Nanobody substitutions against Laribacter hongkongensis holo-[acyl-carrier-protein] synthase

A proline at the start of a helix, just past a short loop of two alanines and an aspartate, marked the site on the target, holo-[acyl-carrier-protein] synthase from Laribacter hongkongensis. All structures and binding effects described here were computed rather than measured, and may be mistaken.

Target sequence: MIVGIGTDLAEVARFEQLLARHGQRVARRMLAAAELDEFARAADPARFLAKRFAAKEAFAKAAGTGVRAPVLLPAIAVTHDELGKPAFACSAVLHDWLTARGVQRMHVSISDERTHCLAFVVFEG

Starting nanobody (VHH) sequence: QLQLVESGGGLVQAGGSMRLSCAASRNVVITNMGWHRQAPGKQRELVAKIAYDIIYYADSVKGRFTISRDNTKNTVYLQMNSLKVEDTAVYYCAAHELGRRGDYWGQGTQVTVSS

In silico complex, binder last:
Amino acid sequence: MIVGIGTDLAEVARFEQLLARHGQRVARRMLAAAELDEFARAADPARFLAKRFAAKEAFAKAAGTGVRAPVLLPAIAVTHDELGKPAFACSAVLHDWLTARGVQRMHVSISDERTHCLAFVVFEG
Amino acid sequence: QLQLVESGGGLVQAGGSMRLSCAASRNVVITNMGWHRQAPGKQRELVAKIAYDIIYYADSVKGRFTISRDNTKNTVYLQMNSLKVEDTAVYYCAAHELGRRGDYWGQGTQVTVSS
Repeated sequence: MIVGIGTDLAEVARFEQLLARHGQRVARRMLAAAELDEFARAADPARFLAKRFAAKEAFAKAAGTGVRAPVLLPAIAVTHDELGKPAFACSAVLHDWLTARGVQRMHVSISDERTHCLAFVVFEG
Repeated sequence: QLQLVESGGGLVQAGGSMRLSCAASRNVVITNMGWHRQAPGKQRELVAKIAYDIIYYADSVKGRFTISRDNTKNTVYLQMNSLKVEDTAVYYCAAHELGRRGDYWGQGTQVTVSS
């Protein structure tokens, strides 16, 4: 049973501007600790952030709260399997909060073009 | 057509130093620049990269190599100190232009470290 759905569209240029103005502080506000090494190696840091932001915003919409405690951007990590399929890993606090709300499985798809990134999130109960 | 022009390679003895330079051929906004290397029989690896205030170094070169950038000239430098024989490789410059997907690559410059 679907218990939540969310989508988000993020413009890459926004993150180019944020990085130019604020530097890596932007990444620390948006990324889980597990994502920081990946970010440092990214060929296109702005696009990396745009994809992760879109995925986490879509997550927050699927949760029904928007981004507010415990659904915070650093509490959500985007992971990938051997074939590059994205998934989520959550902090213990966020995981427990989602479980209490009937979320058993989470799915994410991320797509991008030259100027924008799109994410689509489904929660199953 | 954007071209990246590398210079500074050559032969150096182990323990020595060398500085590589890479300049973009035209005045465009370059958001990040970096260096990759490819040793004989190995895959190309990222050595160092500078983007905004973010600097990355491969573990094998930390403390020995320093990347720096002159934004007014669209030029990146790689200062290589305490060189080892295993640093022998072709070094390639790469740059990312604002608003464009993919990187531009230089032709490569050979660095050879002799014992």

Numbering ran sequentially along each chain, without an antibody scheme. Each candidate was made from and compared with the baseline, the best design up to that point.

The first candidate carried N32Y in CDR1, and computed binding went down sharply. The binder's Asn32 had only grazed target Ala43 and Pro45, and with tyrosine there the nanobody could not be placed reliably. The ring probably needed more room than this loop allowed.

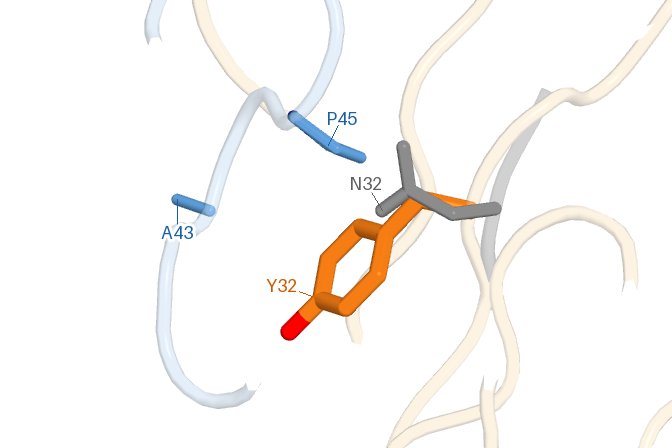
N32Y beside target Ala43 and Pro45, with the old side chain in gray, the new one in orange and target residues in blue. Only one of the repeated predictions is pictured each time, with dashes for its possible hydrogen bonds; the text counts only contacts that most of the models share.

With H96L in CDR3, computed binding went up. Histidine had scarcely reached target Asp44, whereas leucine packed against it, perhaps fitting the loop better than a rigid polar ring. Elsewhere, binder Lys49 gained a hydrogen bond to the backbone of target Ala40 and binder Ile54 met target Pro45, although binder Tyr56 lost its packing on Ala40. This candidate became the baseline.

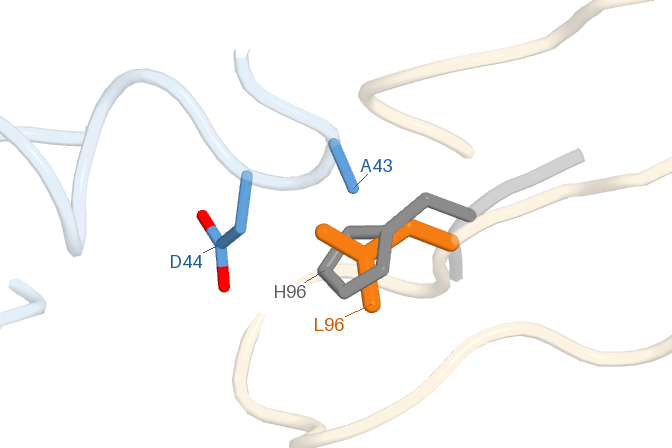
H96L with target Ala43 and Asp44.

Combining Y52D in CDR2 with L98V and R100K in CDR3 sent computed binding far down, leaving no dependable pose. In the baseline, Tyr52 had covered target Leu19 and Ala20, Leu98 had rested on target Glu16, and Arg100 had brushed target Asp44 and Arg47. A carboxylate facing a nonpolar patch was a plausible cause, but the three effects could not be separated.

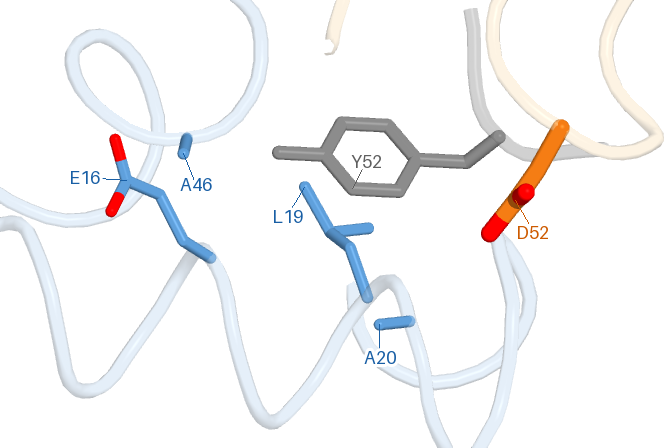
Y52D laid onto the baseline pose, with target Glu16, Leu19, Ala20 and Ala46.

Computed binding also fell steeply with Y56E in CDR2 plus G99K and R101Y in CDR3. Tyr56 had lain against target Arg41, and the Gly99 backbone had hydrogen-bonded to target Glu16. Arg101 had formed a salt bridge with target Asp112 while packing on Arg47 and Arg114. The new pose was uncertain, and because each substitution changed both shape and charge, any could have contributed.

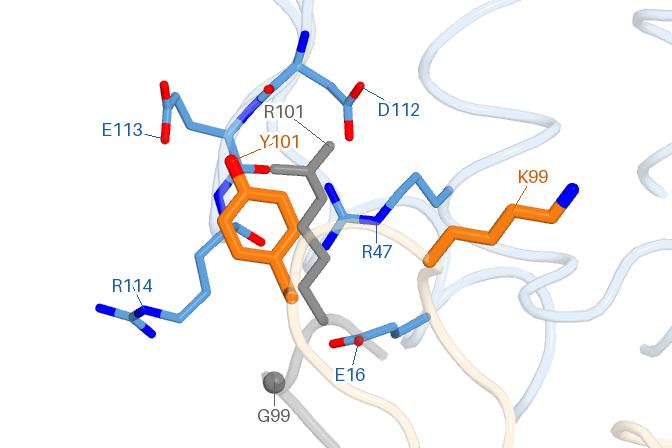
R101Y and G99K laid onto the baseline pose, with target Glu16, Arg47, Asp112, Glu113 and Arg114.

N32T alone brought computed binding far down. In this baseline, Asn32 hydrogen-bonded to the backbone of target Ala43, but the threonine candidate had no trustworthy pose. Since threonine is also small and polar, its branch close to the backbone may have been the obstacle.

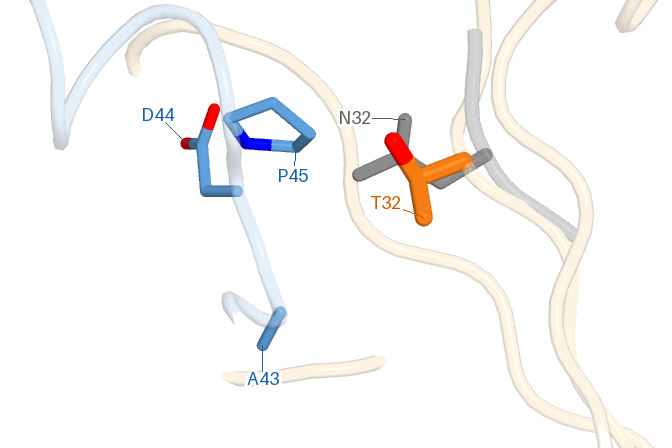
N32T laid onto the baseline pose, with target Ala43, Asp44 and Pro45.

For G99Q, computed binding dropped by a large margin. Glutamine kept the backbone hydrogen bond to target Glu16 and added one from its side chain, but the nanobody shifted. Binder Lys49 lost its bond to the target Ala40 backbone, and binder Arg101 moved away from target Arg47. The local gain apparently came at the expense of the wider fit.

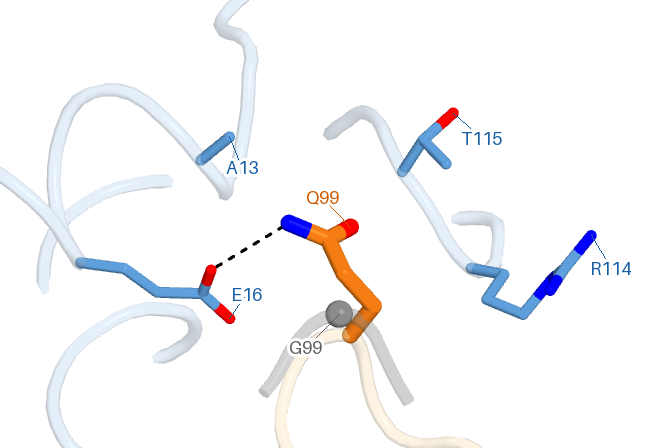
G99Q with target Ala13, Glu16, Arg114 and Thr115.

A candidate with V29A in CDR1 and L98P and R100E in CDR3 lowered computed binding. Position 29 had no lasting target contact before or after. Proline only skimmed target Glu16, where leucine had packed, and Glu100 gave up arginine's faint contacts with target Asp44 and Arg47. Binder Arg101 also stopped packing on Arg47. Binder Lys49, Tyr52 and Tyr56 gained packing on target Arg41, Pro45 and Ala40, respectively, which seemingly did not make up for the looser CDR3.

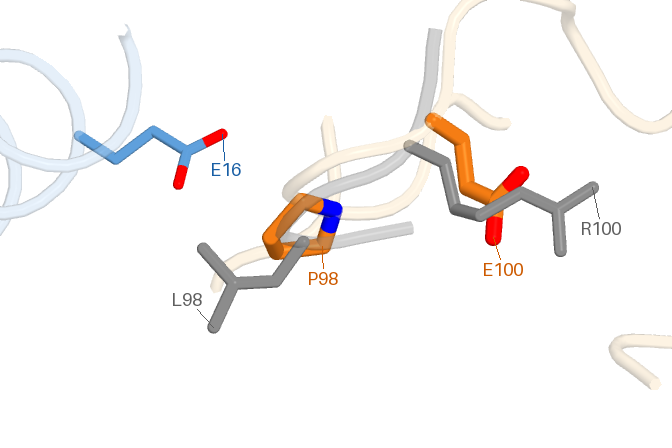
R100E and L98P with target Glu16.

D53I and Y56R in CDR2, together with L96I, drove computed binding far down, and no reliable placement emerged. Asp53 had packed on target Gly23 and Gln24 and hydrogen-bonded with the latter, while Tyr56 and Leu96 had rested on target Arg41 and Asp44. Losing a polar side chain at 53, putting a positive charge near Arg41 and moving the branch at 96 were all possible causes.

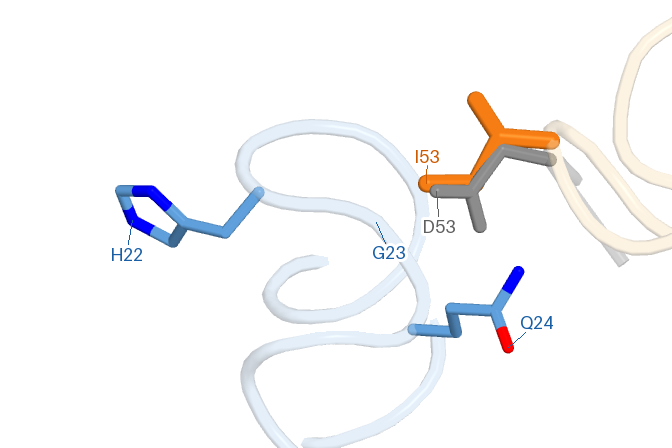
D53I laid onto the baseline pose, with target His22, Gly23 and Gln24.

N32S in CDR1, together with R100S and D103Q in CDR3, drove computed binding far up. Ser32 kept the hydrogen bond to the target Ala43 backbone, and Ser100 stayed in glancing contact with target Asp44 and Arg47. Gln103 packed on Ala43, which aspartate had hardly reached. Binder Lys49 also gained packing on target Arg41 and Ala42, as did binder Tyr52 on target Pro45. The nanobody seemed to sit more snugly around the loop, though no single substitution could be credited. All three joined H96L in the new baseline.

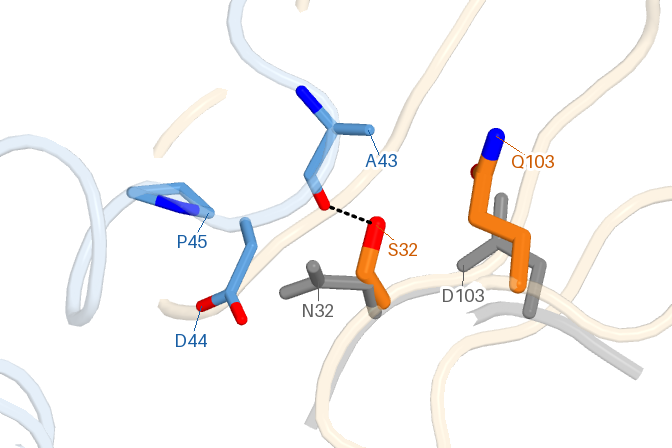
N32S and D103Q with target Ala43, Asp44 and Pro45.

When K49F, Y52I and Y56E were made together in CDR2, computed binding went down heavily and the pose became unreliable. Lys49 had hydrogen-bonded to the backbones of target Ala40 and Ala42, which a phenylalanine side chain cannot do. Tyr52 had covered target Leu19, Ala20 and Pro45, and Tyr56 had packed on target Ala40 and Arg41, hydrogen-bonding to the arginine. Each substitution thus replaced a well-engaged side chain.

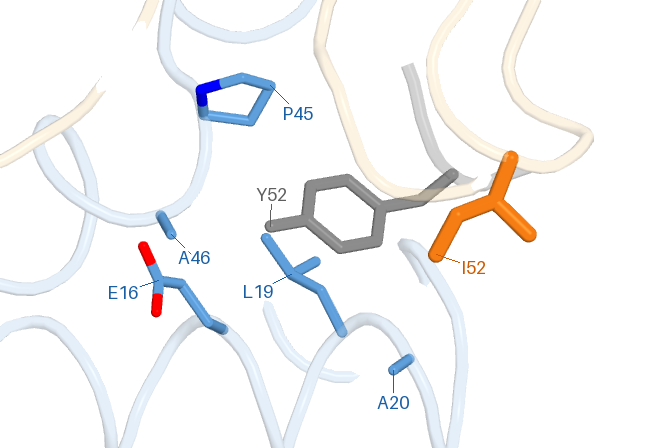
Y52I laid onto the baseline pose, with target Glu16, Leu19, Ala20, Pro45 and Ala46.

The combination of S32I, D53Q and L98K produced a large fall in computed binding, again without a dependable pose. Isoleucine lacked the serine hydroxyl for bonding to target Ala43, and glutamine lengthened a side chain fitted against target Gly23 and Gln24. Lysine might have paired with target Glu16, where Leu98 had packed, but any such benefit was not visible in this combination.

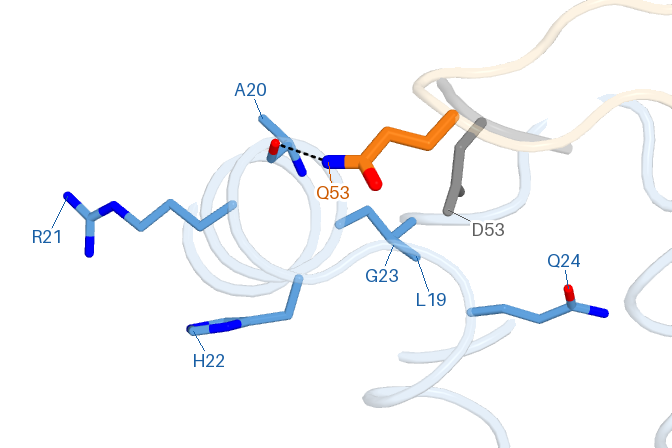
D53Q with target Leu19, Ala20, Arg21, His22, Gly23 and Gln24.

Tested by itself, Y52I took computed binding far down, and the nanobody's position was uncertain. Isoleucine is hydrophobic, but it probably could not span target Leu19 and Ala20 on one helix and Pro45 on another, as the tyrosine had.

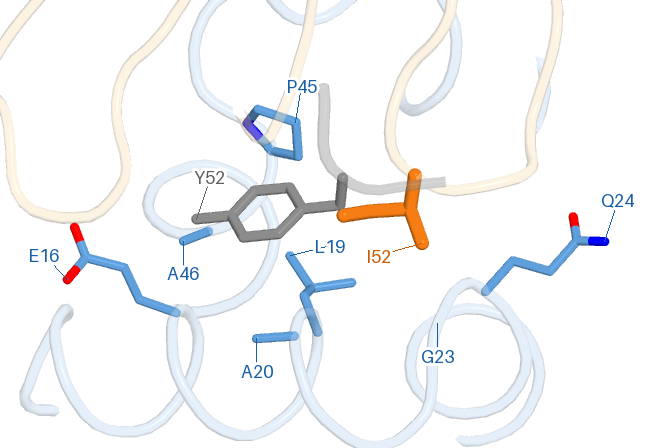
Y52I with target Glu16, Leu19, Ala20, Gly23, Gln24, Pro45 and Ala46.

Computed binding dropped steeply with I54T in CDR2. Isoleucine had packed among target Gln24, Phe39 and Pro45, whereas the smaller, more polar threonine only brushed the first two. Binder Ser32 also lost its hydrogen bond to target Ala43, and binder Lys49 its packing on target Ala42. Nonpolar bulk at 54 therefore appeared to steady the neighbouring contacts too.

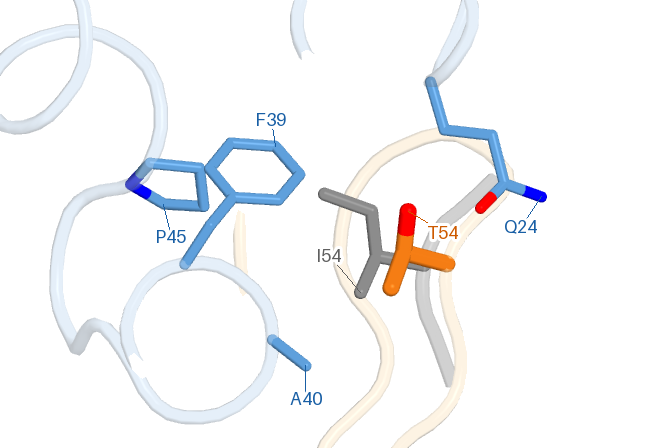
I54T with target Gln24, Phe39, Ala40 and Pro45.

With S32R, G99S and R101I, computed binding went far down and no credible pose remained. Arginine put a long side chain where Ser32 had bonded to target Ala43, and serine replaced a glycine lightly touching target Glu16 and Arg114. Isoleucine could supply neither Arg101's salt bridge to target Asp112 nor its hydrogen bond to that residue's backbone. Crowding and lost charge pairing may both have mattered.

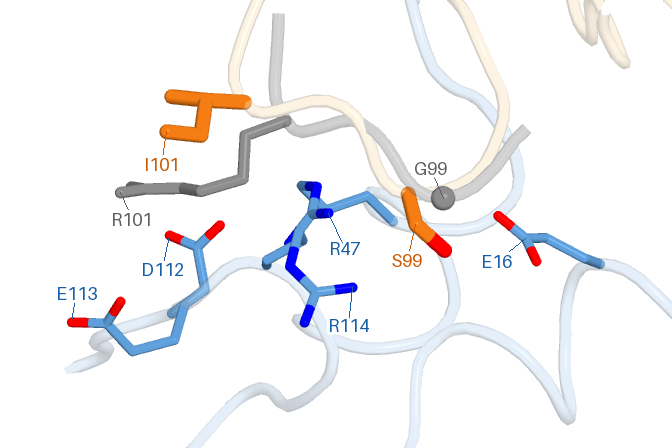
R101I and G99S laid onto the baseline pose, with target Glu16, Arg47, Asp112, Glu113 and Arg114.

The single substitution Y52L lowered computed binding greatly. Like isoleucine, leucine left the nanobody without a reliable placement. Taken together, the two suggested that the surface formed by target Leu19, Ala20 and Pro45 needed tyrosine's reach or flat ring, beyond simple hydrophobicity.

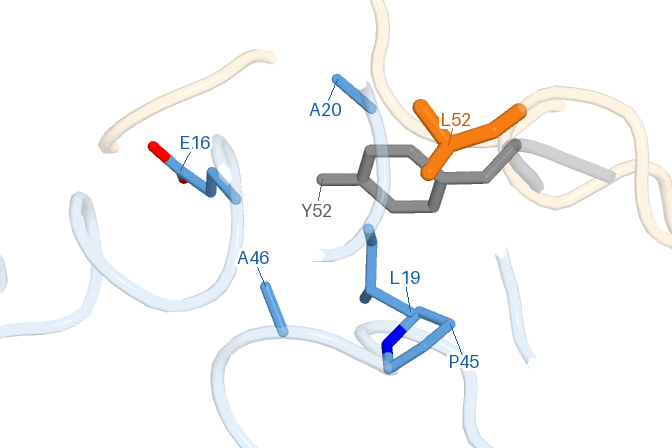
Y52L laid onto the baseline pose, with target Glu16, Leu19, Ala20, Pro45 and Ala46.

For R101G, computed binding went down. Glycine merely grazed target Arg47, giving up the salt bridge and hydrogen bond to target Asp112 and the packing on Glu113 and Arg114. Those contacts seemed to be worth more than relief from the like charge of Arg47, although the decline was milder than for the single CDR2 substitutions.

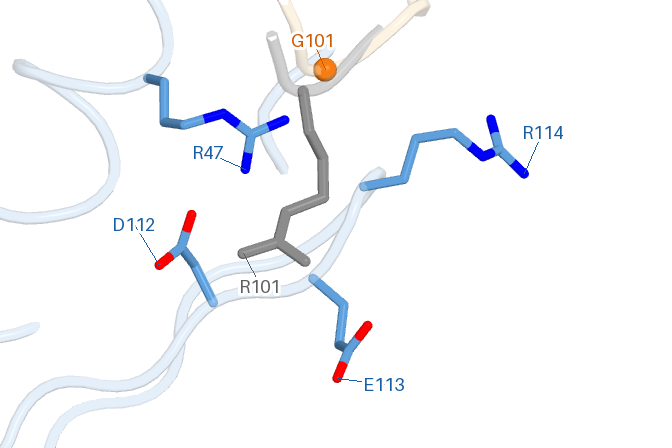
R101G with target Arg47, Asp112, Glu113 and Arg114.

L96G sent computed binding sharply down. Leucine's packing on target Asp44 gave way to a faint touch on Ala43. Binder Lys49 lost its backbone bonds to target Ala40 and Ala42, and binder Ile54 traded target Pro45 for Ala40. New hydrogen bonds from binder Tyr52 to target Glu16 and from the binder Gly99 backbone to target Arg47 did not compensate. Leucine probably helped hold CDR2 in register.

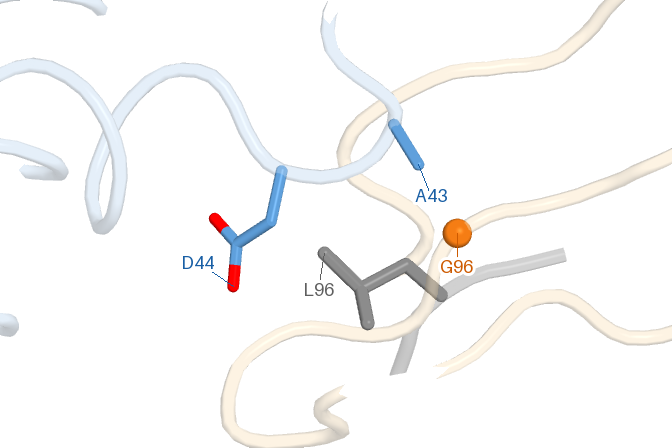
L96G with target Ala43 and Asp44.

Q103E left computed binding essentially unchanged, and the baseline kept glutamine. Glutamate packed on target Ala43 as glutamine had, suggesting that side-chain length mattered more than charge here.

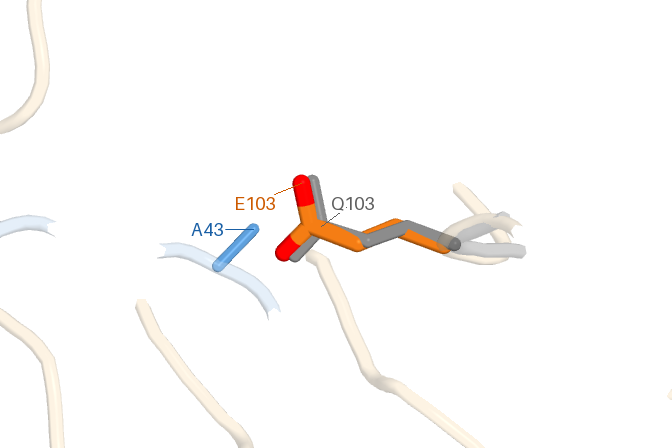
Q103E with target Ala43.

With Y56L, computed binding fell a long way, and the complex could not be modelled with confidence. Tyrosine had packed on target Ala40 and Arg41 and hydrogen-bonded to the latter. Leucine offered neither an aromatic face nor a hydroxyl for the arginine, and either absence could have been responsible.

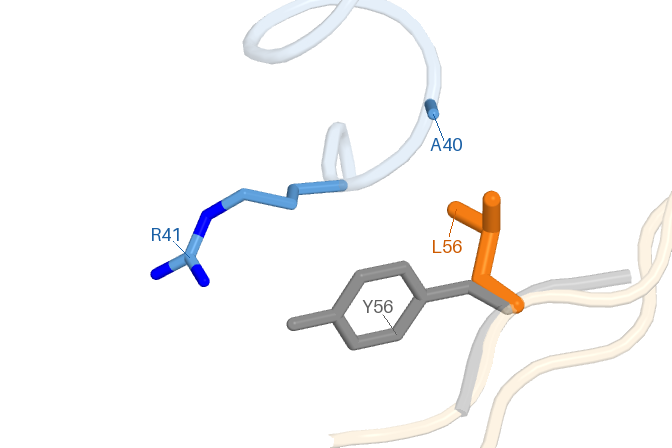
Y56L laid onto the baseline pose, with target Ala40 and Arg41.

The best design overall carried N32S, H96L, R100S and D103Q. Its computed binding was far above that of the starting nanobody, and its interface was predicted with confidence.

Final sequence: QLQLVESGGGLVQAGGSMRLSCAASRNVVITSMGWHRQAPGKQRELVAKIAYDIIYYADSVKGRFTISRDNTKNTVYLQMNSLKVEDTAVYYCAALELGSRGQYWGQGTQVTVSS

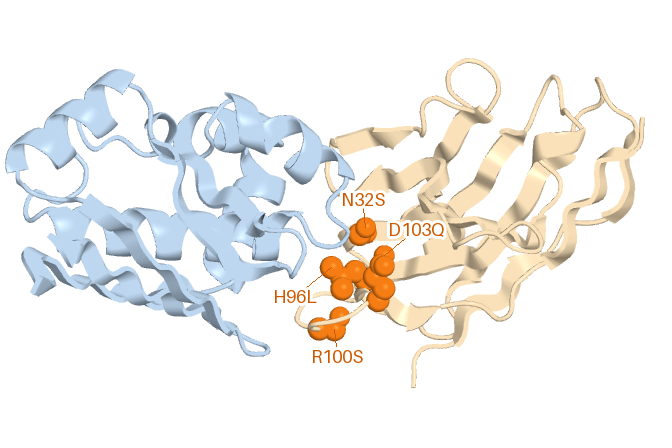
The whole final complex, with the target in pale blue, the binder in pale orange and the side chains that differ from the start as orange spheres.

The predictions favored a binder that wrapped the target stretch from Phe39 to Pro45 and reached across to Leu19, Ala20 and Gln24, with CDR2 carrying much of the interface. Single substitutions supported tyrosines at binder positions 52 and 56 and a nonpolar isoleucine at 54. Binder Lys49 and Asp53 supplied hydrogen bonds to the target backbone, though they were changed only in combinations. Around this core, the predictions favored a small polar residue such as serine at 32, leucine at 96, glycine at 99 and arginine at 101 to pair with target Asp112. Leu98 provided packing on target Glu16, and either glutamine or glutamate served at 103. The predictions argued against aliphatic replacements for the two tyrosines, bulk or branching near the backbone at 32, smaller side chains at 54 or 96, and extra hydrogen bonds that came with a disturbed fit around the target loop.